Substitutions in a minibinder against SecB

The target is the protein-export protein SecB from Alphaproteobacteria.

Target sequence: MDEQDNLSITGNAPLENGEDTMPAAGLISQYIKDLSFENPNAPAIFQNPAAPAIDVQFNIGAAQVGEEVHEVTLKIEVRADAEGQTAFIVDLAYAGLFGLRNIPGEHVQPFLLGEAPRLLFPFARRVLADAVRDGGFPPLMLEPIDFAALYLQQSENQPQPTVSGFGQA

Starting minibinder: EDEEEELIKEMLKEFVEEIKEAVIEWAKALLKVDPDKEVEVEVDIEFDDEDNKYSVSISIKIT

Predicted starting complex, target first:
Amino acid sequence: MDEQDNLSITGNAPLENGEDTMPAAGLISQYIKDLSFENPNAPAIFQNPAAPAIDVQFNIGAAQVGEEVHEVTLKIEVRADAEGQTAFIVDLAYAGLFGLRNIPGEHVQPFLLGEAPRLLFPFARRVLADAVRDGGFPPLMLEPIDFAALYLQQSENQPQPTVSGFGQA
Amino acid sequence: EDEEEELIKEMLKEFVEEIKEAVIEWAKALLKVDPDKEVEVEVDIEFDDEDNKYSVSISIKIT
């Protein structure tokens, strides 16, 4: 981590212009912009044992919505067809607001179009998996969440436990 | 310029691998319904520099 370098920078005398020269980039908030799920041939489709053909389309875009704020949208369209019948269609537009301060111009687009979608994808994947499962189809599989491992990981990253409800004796 | 595009390509590479793995795992779960089917995977990546957008298309066909 570069925390030591950041502390060294902040130890310098303030600029006469009052400008903050430290680069910063981070996720401010995230949200679903659009989610639709279609199951047009239910319940008959559930009796069809044929494995579906699956097509996934991802589109990533960014728009400036403030002086130092950009909205990155990860659009995901999934279509599943079994023997020419639609099994399901799910359409998700998942977005995050990113604040960028003192980022060199040549690094803005690589962050917004490369790094930001990668940061958003695990959350968007969970939304898709839940929608597909609620539609009665096998979900996009994630490794089972191991609460003990997640708890230990959080404890190592945070000095205090965040899962006190499980500590009841 | 060239440096910017190379950075985008490097980050796209990691993103594409995660998407591809997720979609393949999803297709394998669906294959449990009919294990005799063959799986074909196609991945296409388009980069639109004019709109500051790119798209990734992943097609999985089960035959």

All structures and outcomes here are computed predictions, and none comes from an assay.

The first mutant, E4M/F47L/N52K, is superior to the starting design by the score and becomes the baseline. In the binder's helix, Glu4 lies against the target's Gln109 and Pro110, whereas Met4 lies against Glu106 and Pro110, plausibly a better place for an uncharged chain. In the binder's second strand, Lys52 uses its backbone to keep the hydrogen bond Asn52 makes to Gln109. Position 47 has no lasting target contact either way. The three substitutions cannot be credited separately.

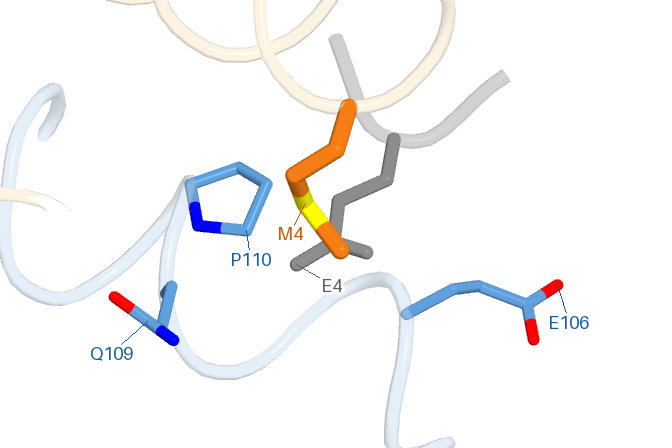
E4M beside target Glu106, Gln109 and Pro110, with the old side chain in gray, the new one in orange and target residues in blue. Only one of the repeated predictions is pictured each time, with dashes for its possible hydrogen bonds; the text counts only contacts that most of the models share.

M11Y is superior by the score and is carried forward. Met11, in the binder's helix, rests on the target's Pro110, Gly114 and Glu115. Tyr11 gives up Glu115 but adds packing on Phe111 and a hydrogen bond to His107. A flat ring with a polar tip seems well suited to this helical surface.

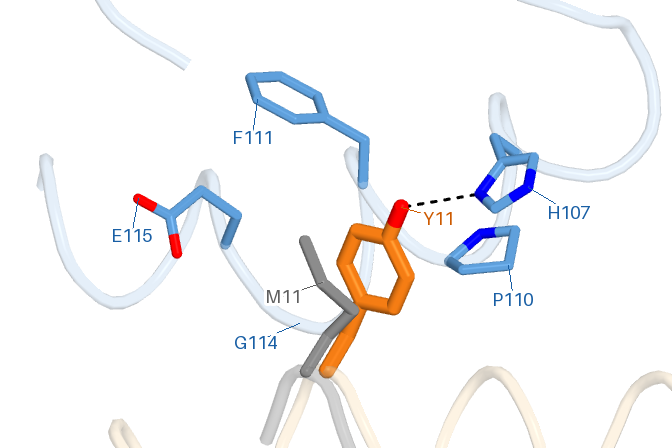
M11Y with target His107, Pro110, Phe111, Gly114 and Glu115.

With Y54T, the result is inferior by the score. Tyr54, in the binder's second strand, packs on the target's Gln109 and hydrogen-bonds to it through the backbone. Thr54 also packs and bonds there, and touches Leu113 too, so the contacts do not readily explain the drop.

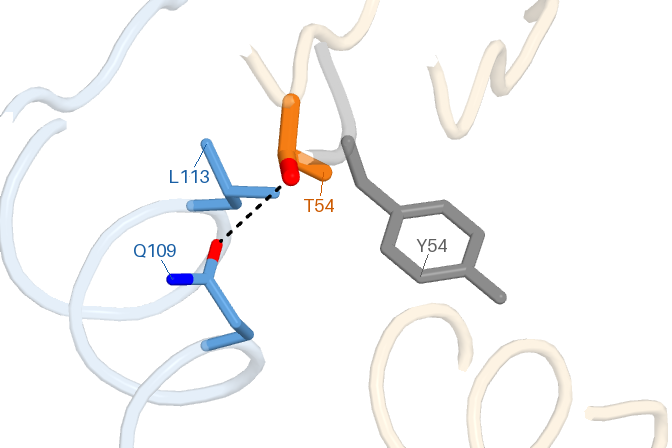
Y54T with target Gln109 and Leu113.

Y11F/I60V is far inferior by the score, and no reliable bound structure emerges. Phe11 lacks the hydroxyl that can bond to the target's His107. Val60 shortens a binder strand residue whose backbone pairs with the target's Val56. Either substitution could be responsible.

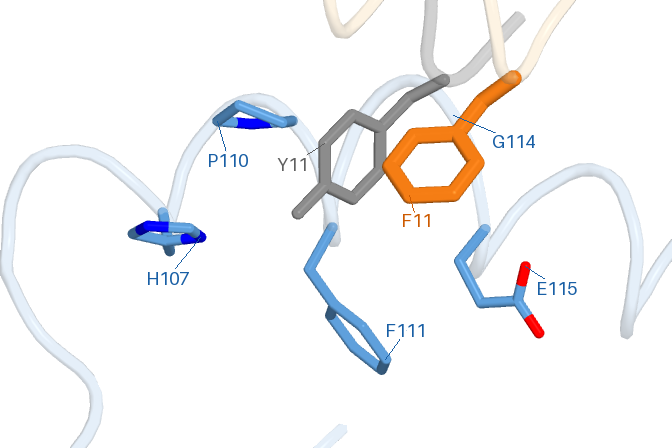
Y11F with target His107, Pro110, Phe111, Gly114 and Glu115.

The score also rates I58F/I60T far inferior, with the binder's placement uncertain. In the baseline, binder Ile58 pairs backbones with target Phe58 and packs on it, while binder Ile60 pairs with target Val56. A bulky ring and a more polar side chain may fit poorly along this hydrophobic seam between strands.

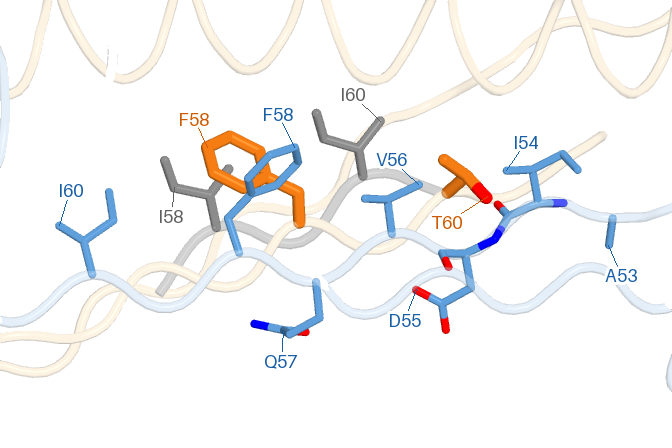
I58F/I60T laid onto the baseline's pose, along the target stretch from Ala53 to Phe58 and Ile60.

W26L/Y54M comes out far inferior by the score. Trp26, in the binder's helix, packs on the target's Val78, Leu128 and Leu140 and bonds to the Leu140 backbone, while binder Tyr54 sits on target Gln109. Two aromatic rings go at once, but with no dependable model of the complex, the blame cannot be assigned.

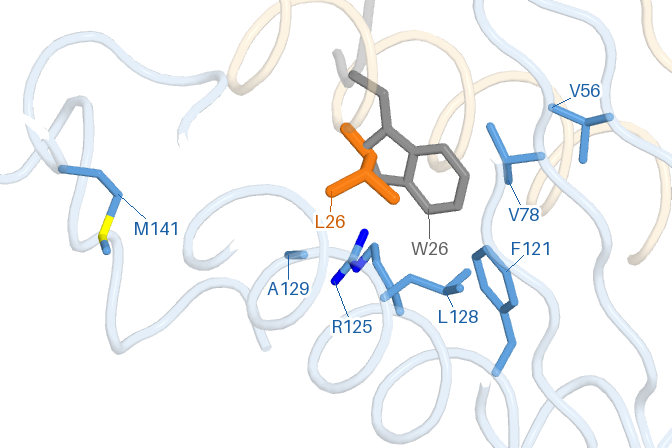
W26L amid target residues including Val56, Val78, Phe121 and Leu128.

I8V, one carbon smaller, is inferior by the score. Binder Ile8 packs on the target's Pro110 and Leu113, and Val8 keeps both and adds Gln109. However, binder Tyr11 loses target Phe111, and binder Tyr54 loses its bond to Gln109. The smaller side chain may let the binder settle differently against this target helix.

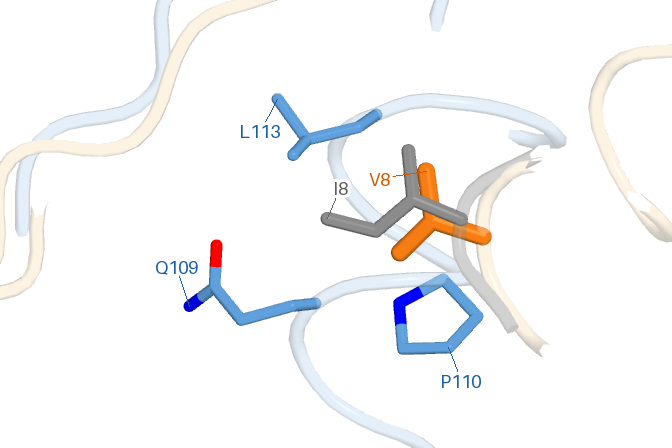
I8V with target Gln109, Pro110 and Leu113.

For M4L/L12N/K61R, the outcome is far inferior by the score, without a trustworthy docked structure. In the baseline helix, Met4 packs on the target's Glu106 and Pro110, and Leu12 covers its Gly114. Binder Lys61, in the second strand, only grazes target Ile54 and Asp55. A polar asparagine in place of a packing leucine is a plausible culprit, but it is not tested alone.

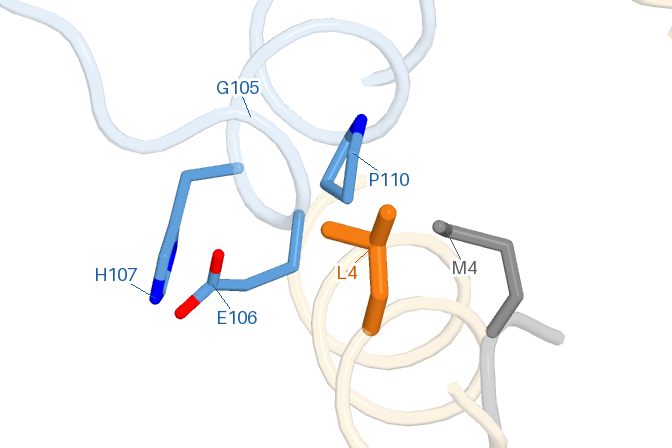
M4L laid onto the baseline's pose, near target Glu106, His107 and Pro110.

E14Q/L31V is far inferior to the baseline by the score. Binder Glu14 forms a salt bridge with the target's Arg118, which neutral Gln14 cannot. At the end of the binder's helix, Leu31 packs on target Ala51 and Pro52, and the shorter Val31 holds no steady contact. Binder Tyr11 also loses its bond to target His107. Any of these losses may contribute.

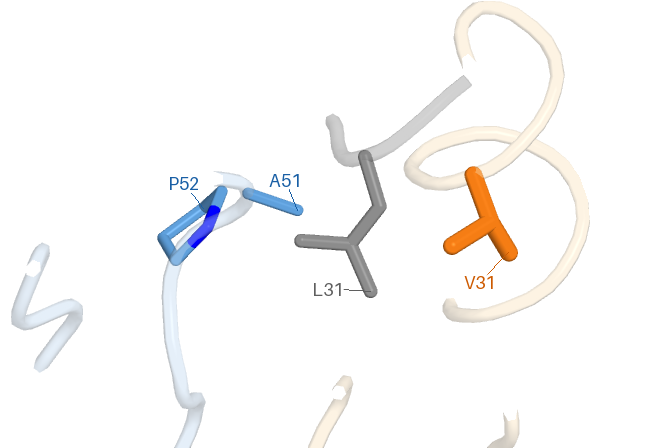
L31V with target Ala51 and Pro52.

By the score, L30Q is superior, and it becomes the baseline. Leu30, late in the binder's helix, packs on the target's Pro52, Ile54 and Phe88, while Gln30 lies on Pro138 instead. Binder Leu31 picks up target Ile54, and binder Val33 picks up Pro52. The gain may come from this repacking, in which hydrophobic neighbors take over much of the patch the polar residue leaves.

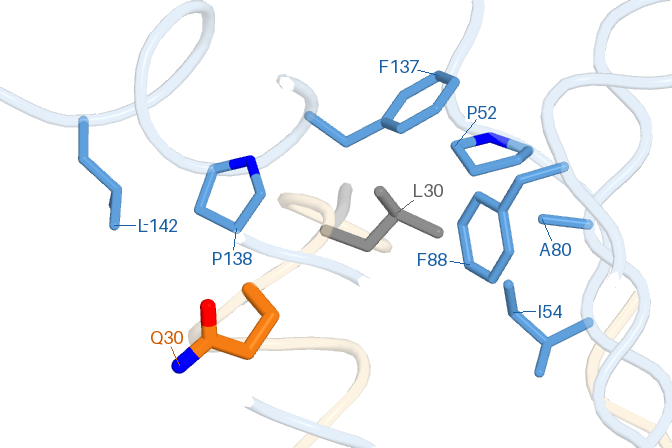
L30Q with target Pro52, Ile54, Phe88 and Pro138.

L7Y/I19L, both in the binder's helix, proves far inferior by the score. Leu7 touches the target's His107 and Pro110, but Tyr7 keeps only Pro110, and binder Tyr11 loses both His107 and Phe111. Leu19 packs on target Phe58 and Phe121 just as Ile19 does. This suggests that the new ring at position 7 disturbs Tyr11, one turn away.

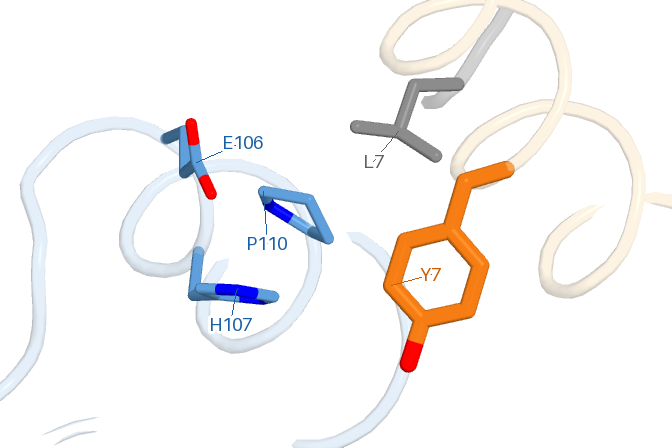
L7Y with target Glu106, His107 and Pro110.

I19L/W26L is superior by the score and is kept. Binder Leu19 again holds the target's Phe58 and Phe121. Binder Trp26, which in this baseline packs only on target Val78, gives way to a leucine that just brushes Val78 and Val132. Binder Gln30 now packs on target Ala129 and bonds to its backbone, perhaps because the smaller neighbor leaves room. Each substitution appeared earlier in a much poorer mutant, so its effect presumably depends on the accompanying changes or the baseline.

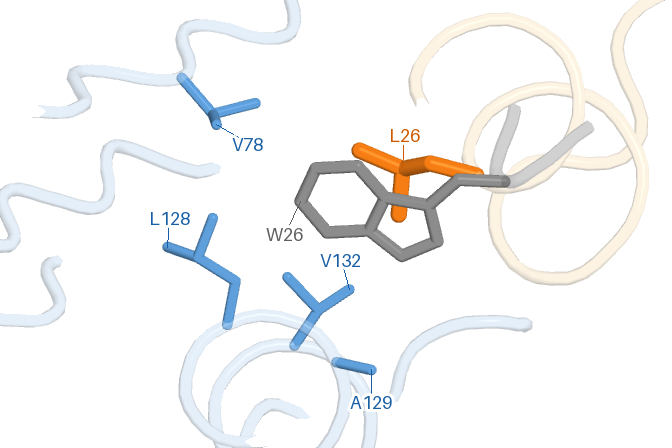
W26L with target Val78, Leu128, Ala129 and Val132.

The single substitution L12M is far inferior by the score. In the binder's helix, both side chains pack on the target's Gly114. The losses are distant: binder Gln30 leaves target Ala129, and binder Leu31 leaves target Phe88. Branched leucine may seat the helix better than flexible methionine, though the local contacts show no cause.

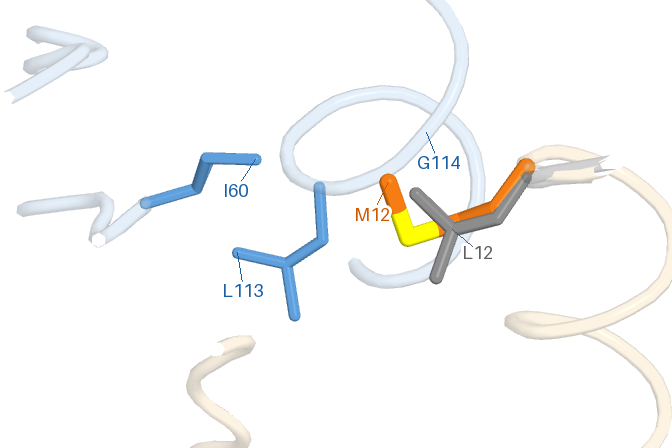
L12M with target Ile60, Leu113 and Gly114.

K53R/I62V, in the binder's second strand, is likewise far inferior by the score. Lys53 hardly meets the target, whereas Arg53 packs on its Ala63. Val62 retains the backbone pairing of Ile62 with target Ile54. In the binder's helix, though, Ala22 loses target Arg125 and Gln30 trades Ala129 for Pro52, suggesting a less favorable seating.

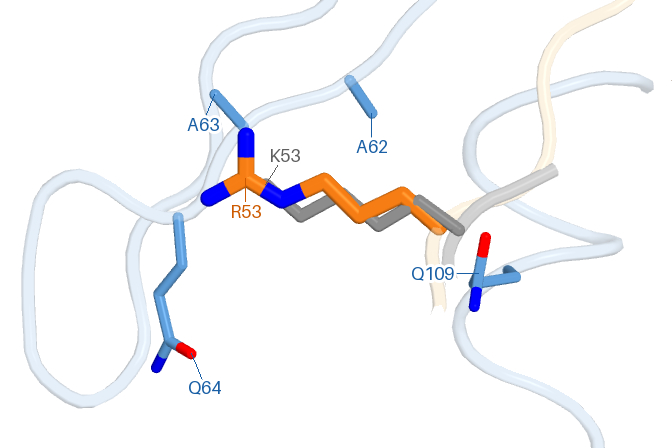
K53R with target Ala62, Ala63, Gln64 and Gln109.

The score places I8V/S55E as inferior to the baseline. Binder Val8 keeps the target's Pro110 but loses Leu113. In the strand, Glu55 has as little contact with target Ile60 and Leu113 as Ser55. Binder Tyr54 loses its bond to target Gln109, as with I8V alone, which points toward the valine.

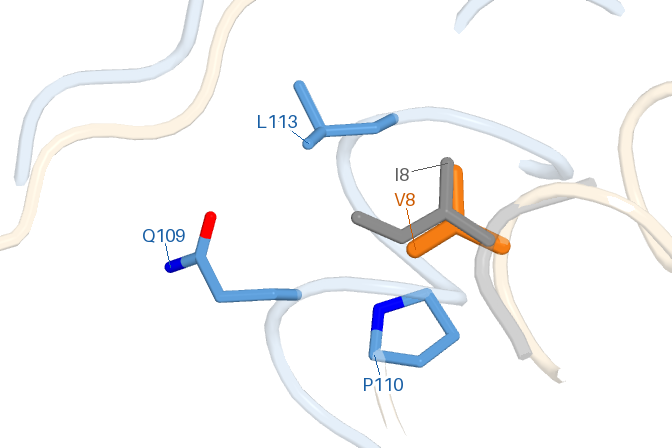
I8V with target Gln109, Pro110 and Leu113.

K37R/I45V/I62V is far inferior by the score. In a binder loop, Arg37 bonds to the backbone of the target's Pro52, where Lys37 only skims Ala51. Position 45 stays clear of the target, and Val62 still pairs with target Ile54. Binder Ala22 and Gln30 lose the same contacts as in K53R/I62V, making the shared I62V a suspect, although it is never isolated.

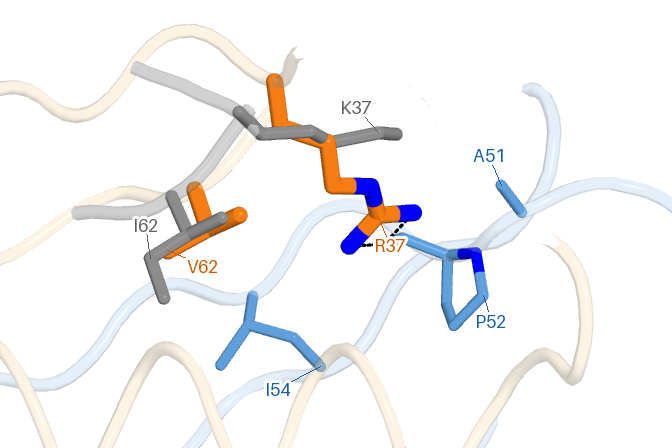
I62V and K37R with target Ala51, Pro52 and Ile54.

The best design overall carries E4M/M11Y/I19L/W26L/L30Q/F47L/N52K. It is far superior to the start by the score, and its interface is predicted with confidence.

Final minibinder: EDEMEELIKEYLKEFVEELKEAVIELAKAQLKVDPDKEVEVEVDIELDDEDKKYSVSISIKIT

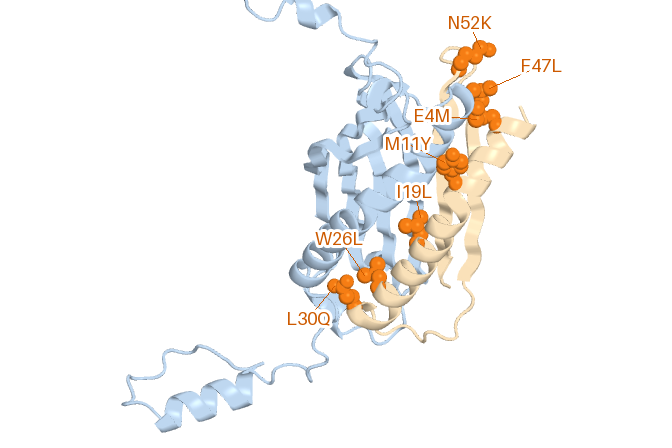
The whole final complex, with the target in pale blue, the binder in pale orange and the side chains that differ from the start as orange spheres.

Against SecB, the predictions favor a binder that pairs a strand with the target's strand from Ile54 to Ile60 and lays a helix alongside. Binder Val56, Ile58, Ile60 and Ile62 make the backbone pairing, and these branched hydrophobic residues are best left alone, since every mutant altering one of the isoleucines fares much worse. Tyrosine is preferred to threonine at binder position 54, beside target Gln109.

In the helix, the models favor hydrophobic Met4, Leu7, Ile8 and Leu12 over the target's surface around Pro110 and Gly114, with binder Tyr11 supplying a ring and a hydrogen bond to target His107. Acidic binder residues at 14 and 18 meet target Arg118, while binder Phe15, Leu19 and Val23 cover the patch around target Phe58 and Phe121. Further along, polar binder Gln30 reaches the backbone of target Ala129, binder Leu31 packs on target Pro52, Ile54 and Phe88, and position 26 needs no tryptophan in this setting.

The predictions argue against valine at binder position 8 and methionine at 12. Less firmly, because these come with other substitutions, they also argue against a ring at 7, losing the hydroxyl at 11 or the charge at 14, and shortening 31 or 62.